The target is Integron, from Sphingomonadaceae.

Target sequence: MLTACNPNVEQNSGSGTAPMDRGGGDSSNELVQPVVVGQFGPRFDACQATGVVRGVSGELPVRAAPFDQARQRDTLANGELVFVCNRSHDQSWLAIIYTGNGDISDACGVSVPVASRREYDGPCLSGWVSSAFIQLRAVR

Starting binder sequence: NNSDEELEEAFQEFIVDLMFIMQDFLDLMREYPEEAREMMRDMIQDHLRKHPNIDKYEFQRRVRDYLRDYLPDYPELVREFLDVFQEVIQ

The predicted pose of the binder on its target:
Amino acid sequence: MLTACNPNVEQNSGSGTAPMDRGGGDSSNELVQPVVVGQFGPRFDACQATGVVRGVSGELPVRAAPFDQARQRDTLANGELVFVCNRSHDQSWLAIIYTGNGDISDACGVSVPVASRREYDGPCLSGWVSSAFIQLRAVR
Amino acid sequence: NNSDEELEEAFQEFIVDLMFIMQDFLDLMREYPEEAREMMRDMIQDHLRKHPNIDKYEFQRRVRDYLRDYLPDYPELVREFLDVFQEVIQ
């Protein structure tokens, strides 16, 4: 059986057969956890917080999933604004929606209610950031 | 001044935390009310530990005002939360 040594196992390891890159490679960076919005129901905006990046000594990675080894999609600098829409179970990661311009915008479609909880499919960027570098504010 | 800023920061962090756990909390209160109260207690205590120099009575007042103004559909949640808050700070 080749979960680790399969000559043809291609579930999520994409790059190879055996786990030959365990020391350096991390197959978990192929995992994606989409940002979900609307968890507060139709009476509340799709995202119930905003935040500003602060305290990072360089740039804050934006990742595809809420863990340190997840694939990096983007970076943010101190002072950039984001919507905060969900949180990882361990609370170390925040699911964000952002424009890429450093500002938040109603064009992202998350400053209004959505009919039901769903994966974000709007025009803005999304991902996960460490909660340690986000100063949170409730939207109301 | 810095103490007003720290109080505002603590308040904002607390409200955001509450909003994120609210559905889990409501579900838990229905079936396991003592566990729900312990979760509230732990949450309040953790925030006060992170901000040991804030005026805890003013913190309570800000939380109370927010909950009454913005969560009118959850009166049992608000009542239990305020009761637990009072138990923690006295």

All the structures and outcomes we discuss are computed rather than measured, so real binding may differ.

## Design 1: Gln12 and Tyr66

We begin with two binder edits, Gln12 to Asp and Tyr66 to Phe. In helix 1, Gln12 rests against target Arg137 and hydrogen-bonds to the backbone of Ala138; in helix 3, Tyr66 grazes target Arg140. The pair leaves us a weaker predicted binder than the start, which remains our reference.

Asp12 keeps Arg137 but loses the hydrogen bond, Phe66 makes no lasting contact, and binder Tyr70 leaves Arg140, although binder Pro72 picks up target Arg43. Either edit could be responsible.

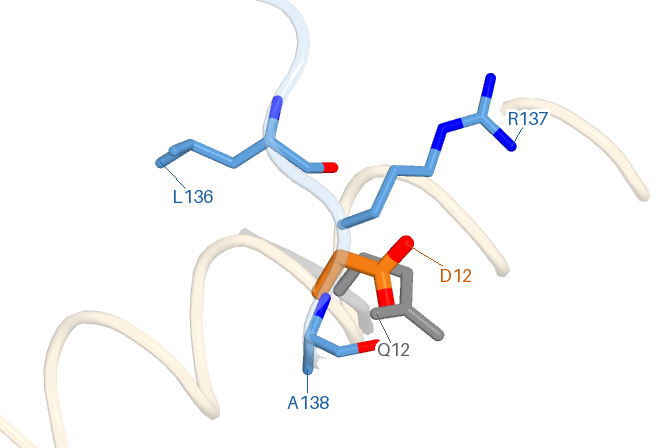
Gln12 to Asp, with the old side chain gray, the new one orange, and target Leu136, Arg137 and Ala138 blue. Throughout, dashed lines are the polar contacts of just the one model drawn; the discussion ignores those that don't recur across predictions.

## Design 2: Ile15

Next is Ile15 to Leu, where helix 1 meets target Ala138. If we make this edit, the binder is expected to bind worse. Leucine still reaches Ala138, but binder Met19 loses target Phe44, suggesting that side-chain shape here affects packing a turn away.

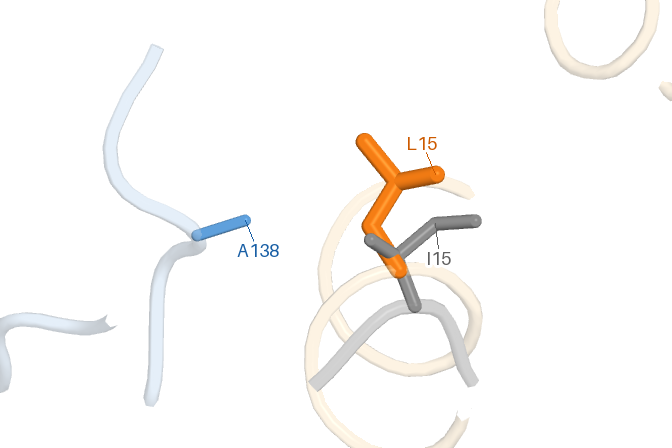
Ile15 to Leu, beside target Ala138.

## Design 3: Asp65

Asp65 to Asn removes a charge from helix 3, at a position with no lasting target contact. The model suggests this may render the binder about as potent as the reference, which we keep. Asn65 also stays clear of the target, and a new contact between binder Tyr66 and target Arg140 brings no evident benefit.

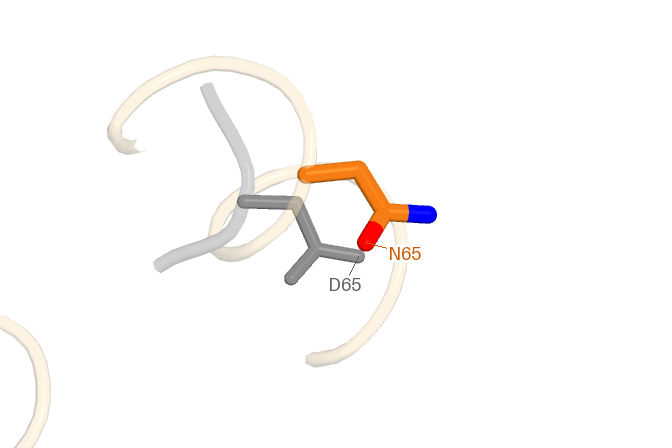
Asp65 to Asn, with no target residue near enough to draw.

## Design 4: Val16 and Tyr66

Now take Val16 to Gln with Tyr66 to Gln. Val16 nestles among target Ala49, Leu136, Arg137 and Ala138, while Tyr66 brushes Arg140. Due to these edits, the predicted interaction is severely undermined. The model cannot place the binder reliably. A longer, polar side chain probably fits valine's snug site poorly, though the edit at 66 may contribute.

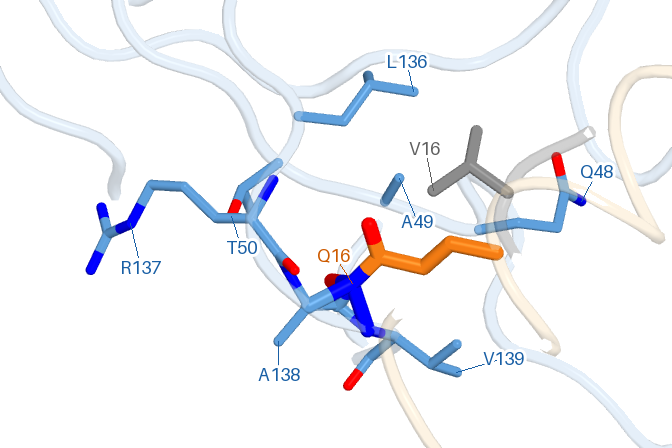
Val16 to Gln, among target Ala49, Leu136, Arg137, Ala138 and their neighbors.

## Design 5: Asp73

Asp73 to Met replaces a binder loop residue that forms a salt bridge with target Arg43. This leaves us a stronger predicted binder, and it becomes the reference. Met73 lies against target Phe44. Apparently, a long, flexible nonpolar side chain gains more from this target loop than the salt bridge does.

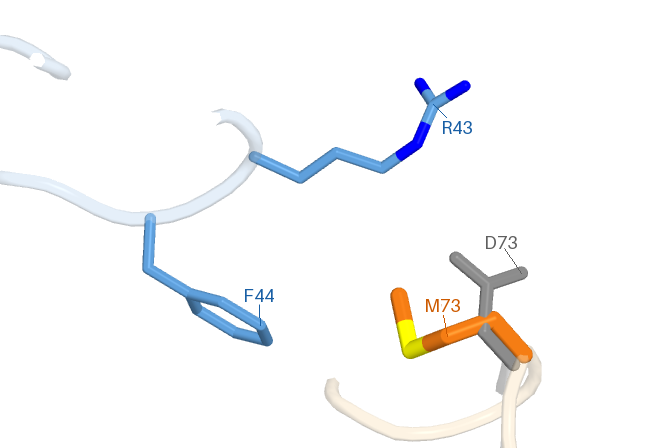
Asp73 to Met, beside target Arg43 and Phe44.

## Design 6: Glu9 and Met73

Here we pair Glu9 to Asp with Met73 to Leu. Glu9, in helix 1, forms a salt bridge with target Arg54, and Met73 touches Phe44. If both edits are made, the binder is predicted to bind far worse.

Asp9 hydrogen-bonds to target Gln135 instead, and Leu73 only skims target Arg43. Both side chains are shorter, so lost reach at either position could explain the result.

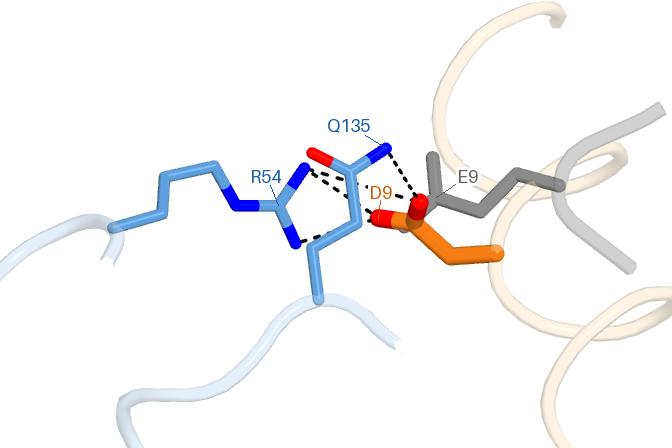
Glu9 to Asp, with target Arg54 and Gln135.

## Design 7: Phe20 and Ile21

Consider Phe20 to Tyr with Ile21 to Asp, both in helix 1. Phe20 sits against target Phe40 and the strand from Val84 to Arg87; Ile21 just reaches Arg87. By prediction, these edits may render the binder far less potent than the reference.

No dependable binding position emerges. The added hydroxyl may be hard to accommodate, or aspartate may destabilize the helix; we cannot separate the two.

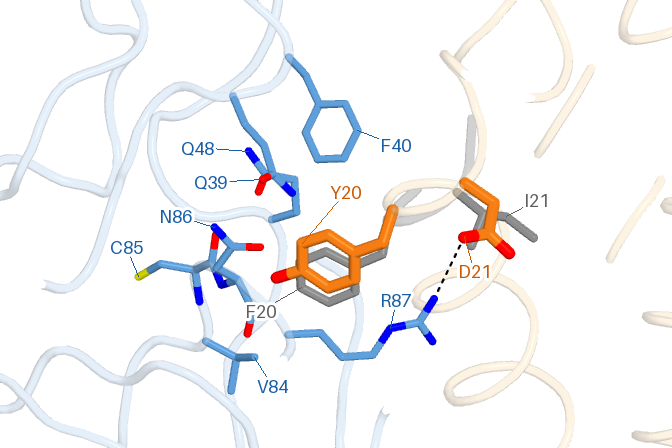
Phe20 to Tyr and Ile21 to Asp, near target residues including Phe40 and Val84 through Arg87.

## Design 8: Leu71

Leu71 to Phe enlarges a binder loop residue that leans on target Phe44. Due to this edit, the modelled interaction is greatly weakened. Two aromatic rings can stack, but Phe71 finds no stable contact, so the bulkier, flat ring probably cannot fit where leucine does.

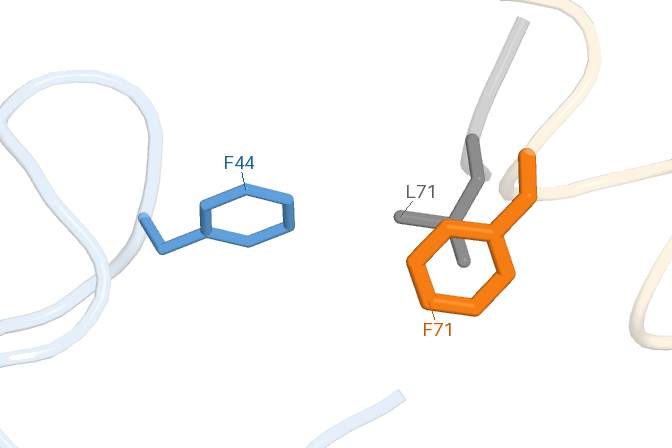
Leu71 to Phe, beside target Phe44.

## Design 9: Glu9 and Asp17

Now we try Glu9 to His and Asp17 to Gln. These helix 1 acids form salt bridges with target Arg54 and Arg87, respectively. The edits leave a much weaker predicted binder, whose placement is uncertain. Removing the arginines' negative partners is a plausible cause, though this design cannot apportion the loss.

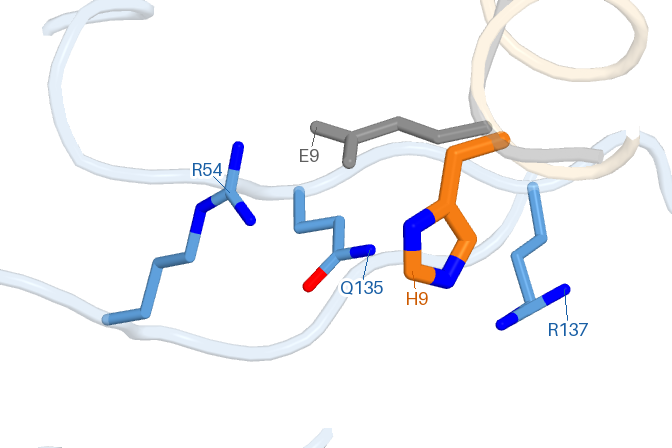
Glu9 to His, overlaid on the earlier design's pose, with target Arg54, Gln135 and Arg137.

## Design 10: Asn1 and Arg79

Asn1 to Ser changes the binder's first residue, and Arg79 to Glu reverses a charge in helix 4. Neither position consistently touches the target. If we make both edits, the binder is expected to bind better, so they join Met73 in the reference.

The new residues also stay off the target, while binder Tyr74 regains its starting contact with target Phe44. The contacts do not explain how. A more negative binder might suit this arginine-rich site, but neither edit is tested alone.

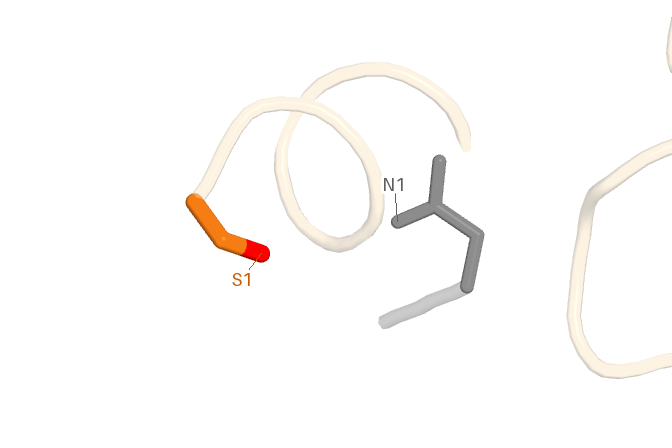
Asn1 to Ser, with the old binder overlaid on the new pose and no target residue close enough to show.

## Design 11: Ile15

Ile15 to Glu puts a charge at the binder's contact with target Ala138. The prediction is that this may render the binder far less potent than the reference. No reliable arrangement is found. Alanine offers a carboxylate no compensating charge, and since leucine also falls short, this position seems to need both nonpolar character and isoleucine's shape.

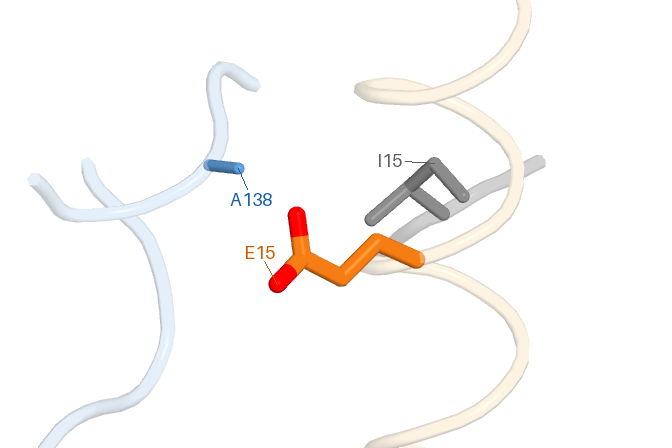
Ile15 to Glu, next to target Ala138.

## Design 12: Asp17 and Phe20

Next come Asp17 to Glu and Phe20 to Asp. Asp17 pairs with target Arg87, and Phe20 covers the adjoining patch around Phe40 and Val84. Due to the pair, the computed interaction is badly undermined, and the binder has no clear placement. Trading a large hydrophobic ring for a small charged group is a likely cause, but the longer acid at 17 may also matter.

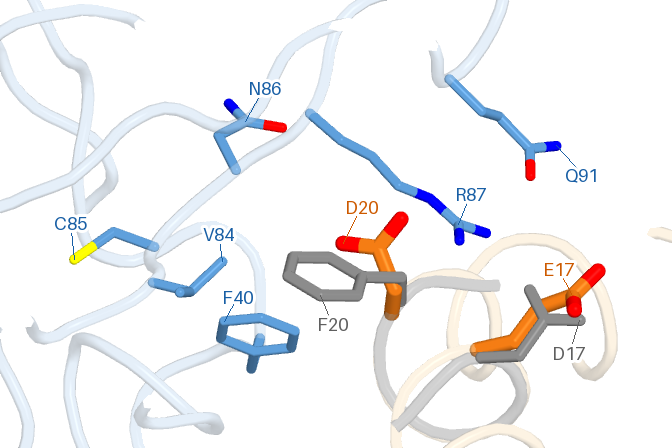
Phe20 to Asp and Asp17 to Glu, overlaid on the earlier design's pose, with target Phe40, Val84 through Arg87, and Gln91.

## Design 13: Asp17

What about Asp17 to Gln alone, at the salt bridge with target Arg87? It leaves us a far weaker predicted binder. Gln17 holds no target residue, binder Met19 loses target Phe44, and binder Phe20 loses target Cys85. A new contact from binder Tyr70 to target Val139 does not compensate. The salt bridge appears to help seat this stretch of helix.

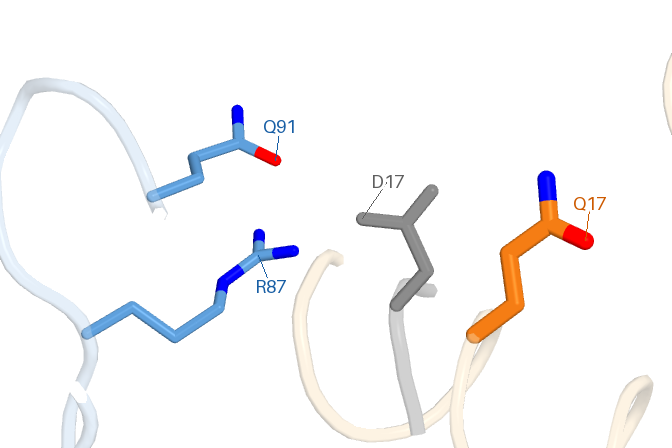
Asp17 to Gln, with target Arg87 and Gln91.

## Design 14: Met19

Met19 to Ser shortens a helix 1 side chain lying against target Phe44 and Gln48. If this edit is made, the binder is predicted to bind far worse. The modelled complex is too uncertain to read contacts from, but small, polar serine presumably cannot fill the space that methionine occupies.

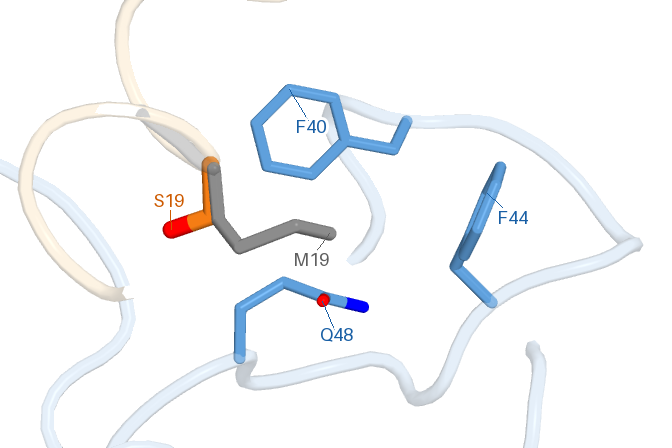
Met19 to Ser, with target Phe40, Phe44 and Gln48.

## Design 15: Leu71 and Tyr74

Here Leu71 to Phe comes with Tyr74 to Phe. Both binder loop residues touch target Phe44. In the model, these edits may render the binder much less potent than the reference.

Phe71 only grazes Phe44, Phe74 has no lasting contact, and binder Met19 loses Phe44 too. The edit at 71 is costly by itself in Design 8, so we learn little about the hydroxyl of Tyr74.

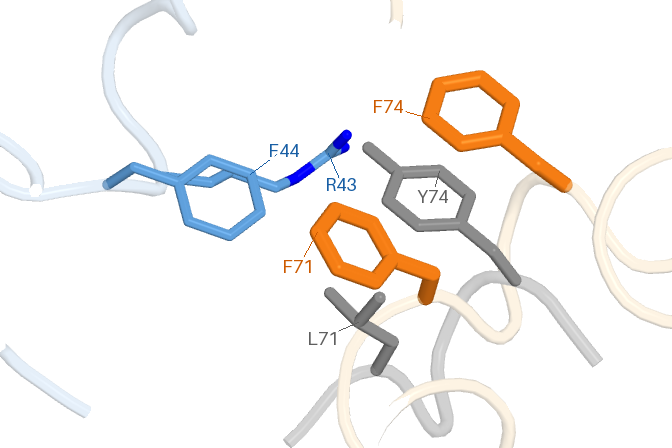
Leu71 to Phe and Tyr74 to Phe, beside target Arg43 and Phe44.

## Design 16: Gln12 and Phe14

Now Gln12 to Asp comes with Phe14 to Met. Gln12 touches target Arg137 and bonds to the backbone of Ala138, while Phe14, also in helix 1, has no regular target partner. Due to these edits, the predicted interaction is reinforced, and both enter the reference.

Asp12 keeps glutamine's contacts and adds a salt bridge to target Arg140, which also pairs with binder Glu8 and rests against binder Phe11. Binder Tyr66 hydrogen-bonds to the backbone of target Val139. Meanwhile, binder Val16 and Tyr70 lose Arg137 and Arg140, respectively.

Why does Design 1 differ? Perhaps Asp12 helps only when Tyr66 retains its hydroxyl. But Met14, though it stays off the target, could contribute, as could the edits adopted in between.

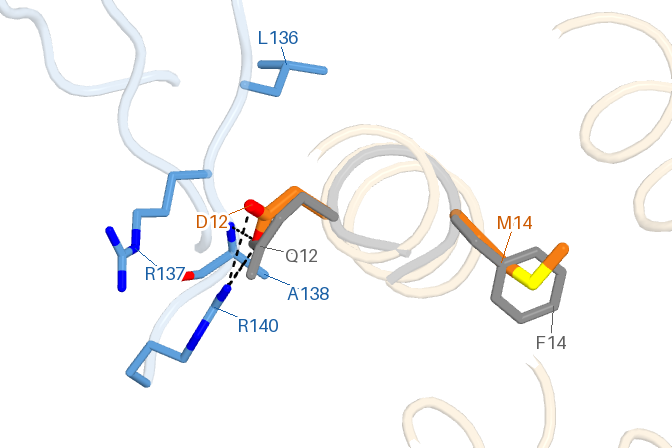
Gln12 to Asp and Phe14 to Met, with target Leu136, Arg137, Ala138 and Arg140.

## Design 17: Met73

Met73 to Tyr changes the binder loop residue that now touches target Arg43 and Phe44. This leaves an about equally good predicted binder, and the reference keeps methionine. Tyr73 contacts only Arg43; laying a ring against arginine may make up for losing Phe44.

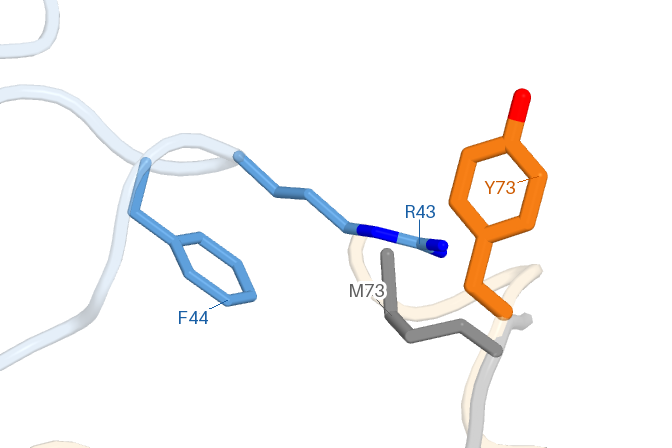
Met73 to Tyr, beside target Arg43 and Phe44.

## What this target wants

The best overall is Design 16, predicted to bind far better than the start, with a confidently modelled interface. It carries Asn1 to Ser, Gln12 to Asp, Phe14 to Met, Asp73 to Met and Arg79 to Glu.

Final binder sequence: SNSDEELEEAFDEMIVDLMFIMQDFLDLMREYPEEAREMMRDMIQDHLRKHPNIDKYEFQRRVRDYLRDYLPMYPELVEEFLDVFQEVIQ

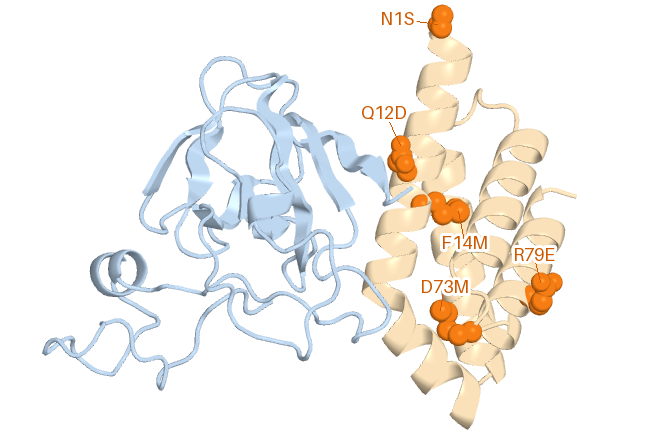
The whole final complex, with the target pale blue, the binder pale orange, and side chains that differ from the start as orange spheres.

The predictions favor a hydrophobic face on binder helix 1: Ile15 against target Ala138, compact Val16 by target Ala49 and Leu136, long Met19 by target Phe44, and aromatic Phe20 across target Phe40 and the neighboring strand. Polar replacements here all fare poorly, although those at 16 and 20 come only in paired edits.

Around that face, they favor binder acids opposite target arginines. Asp17 with Arg87 is the clearest case, supported by Glu9 with Arg54, and Glu8 and Asp12 with Arg140. In the binder's loop, they favor Leu71 and Tyr74 against target Phe44, and a large uncharged residue, methionine or tyrosine, at 73.

So the modelled advice is to avoid neutralizing Asp17, shrinking Met19 or putting charge in the hydrophobic face, and to respect shape, since even leucine at 15 or phenylalanine at 71 weakens predicted binding.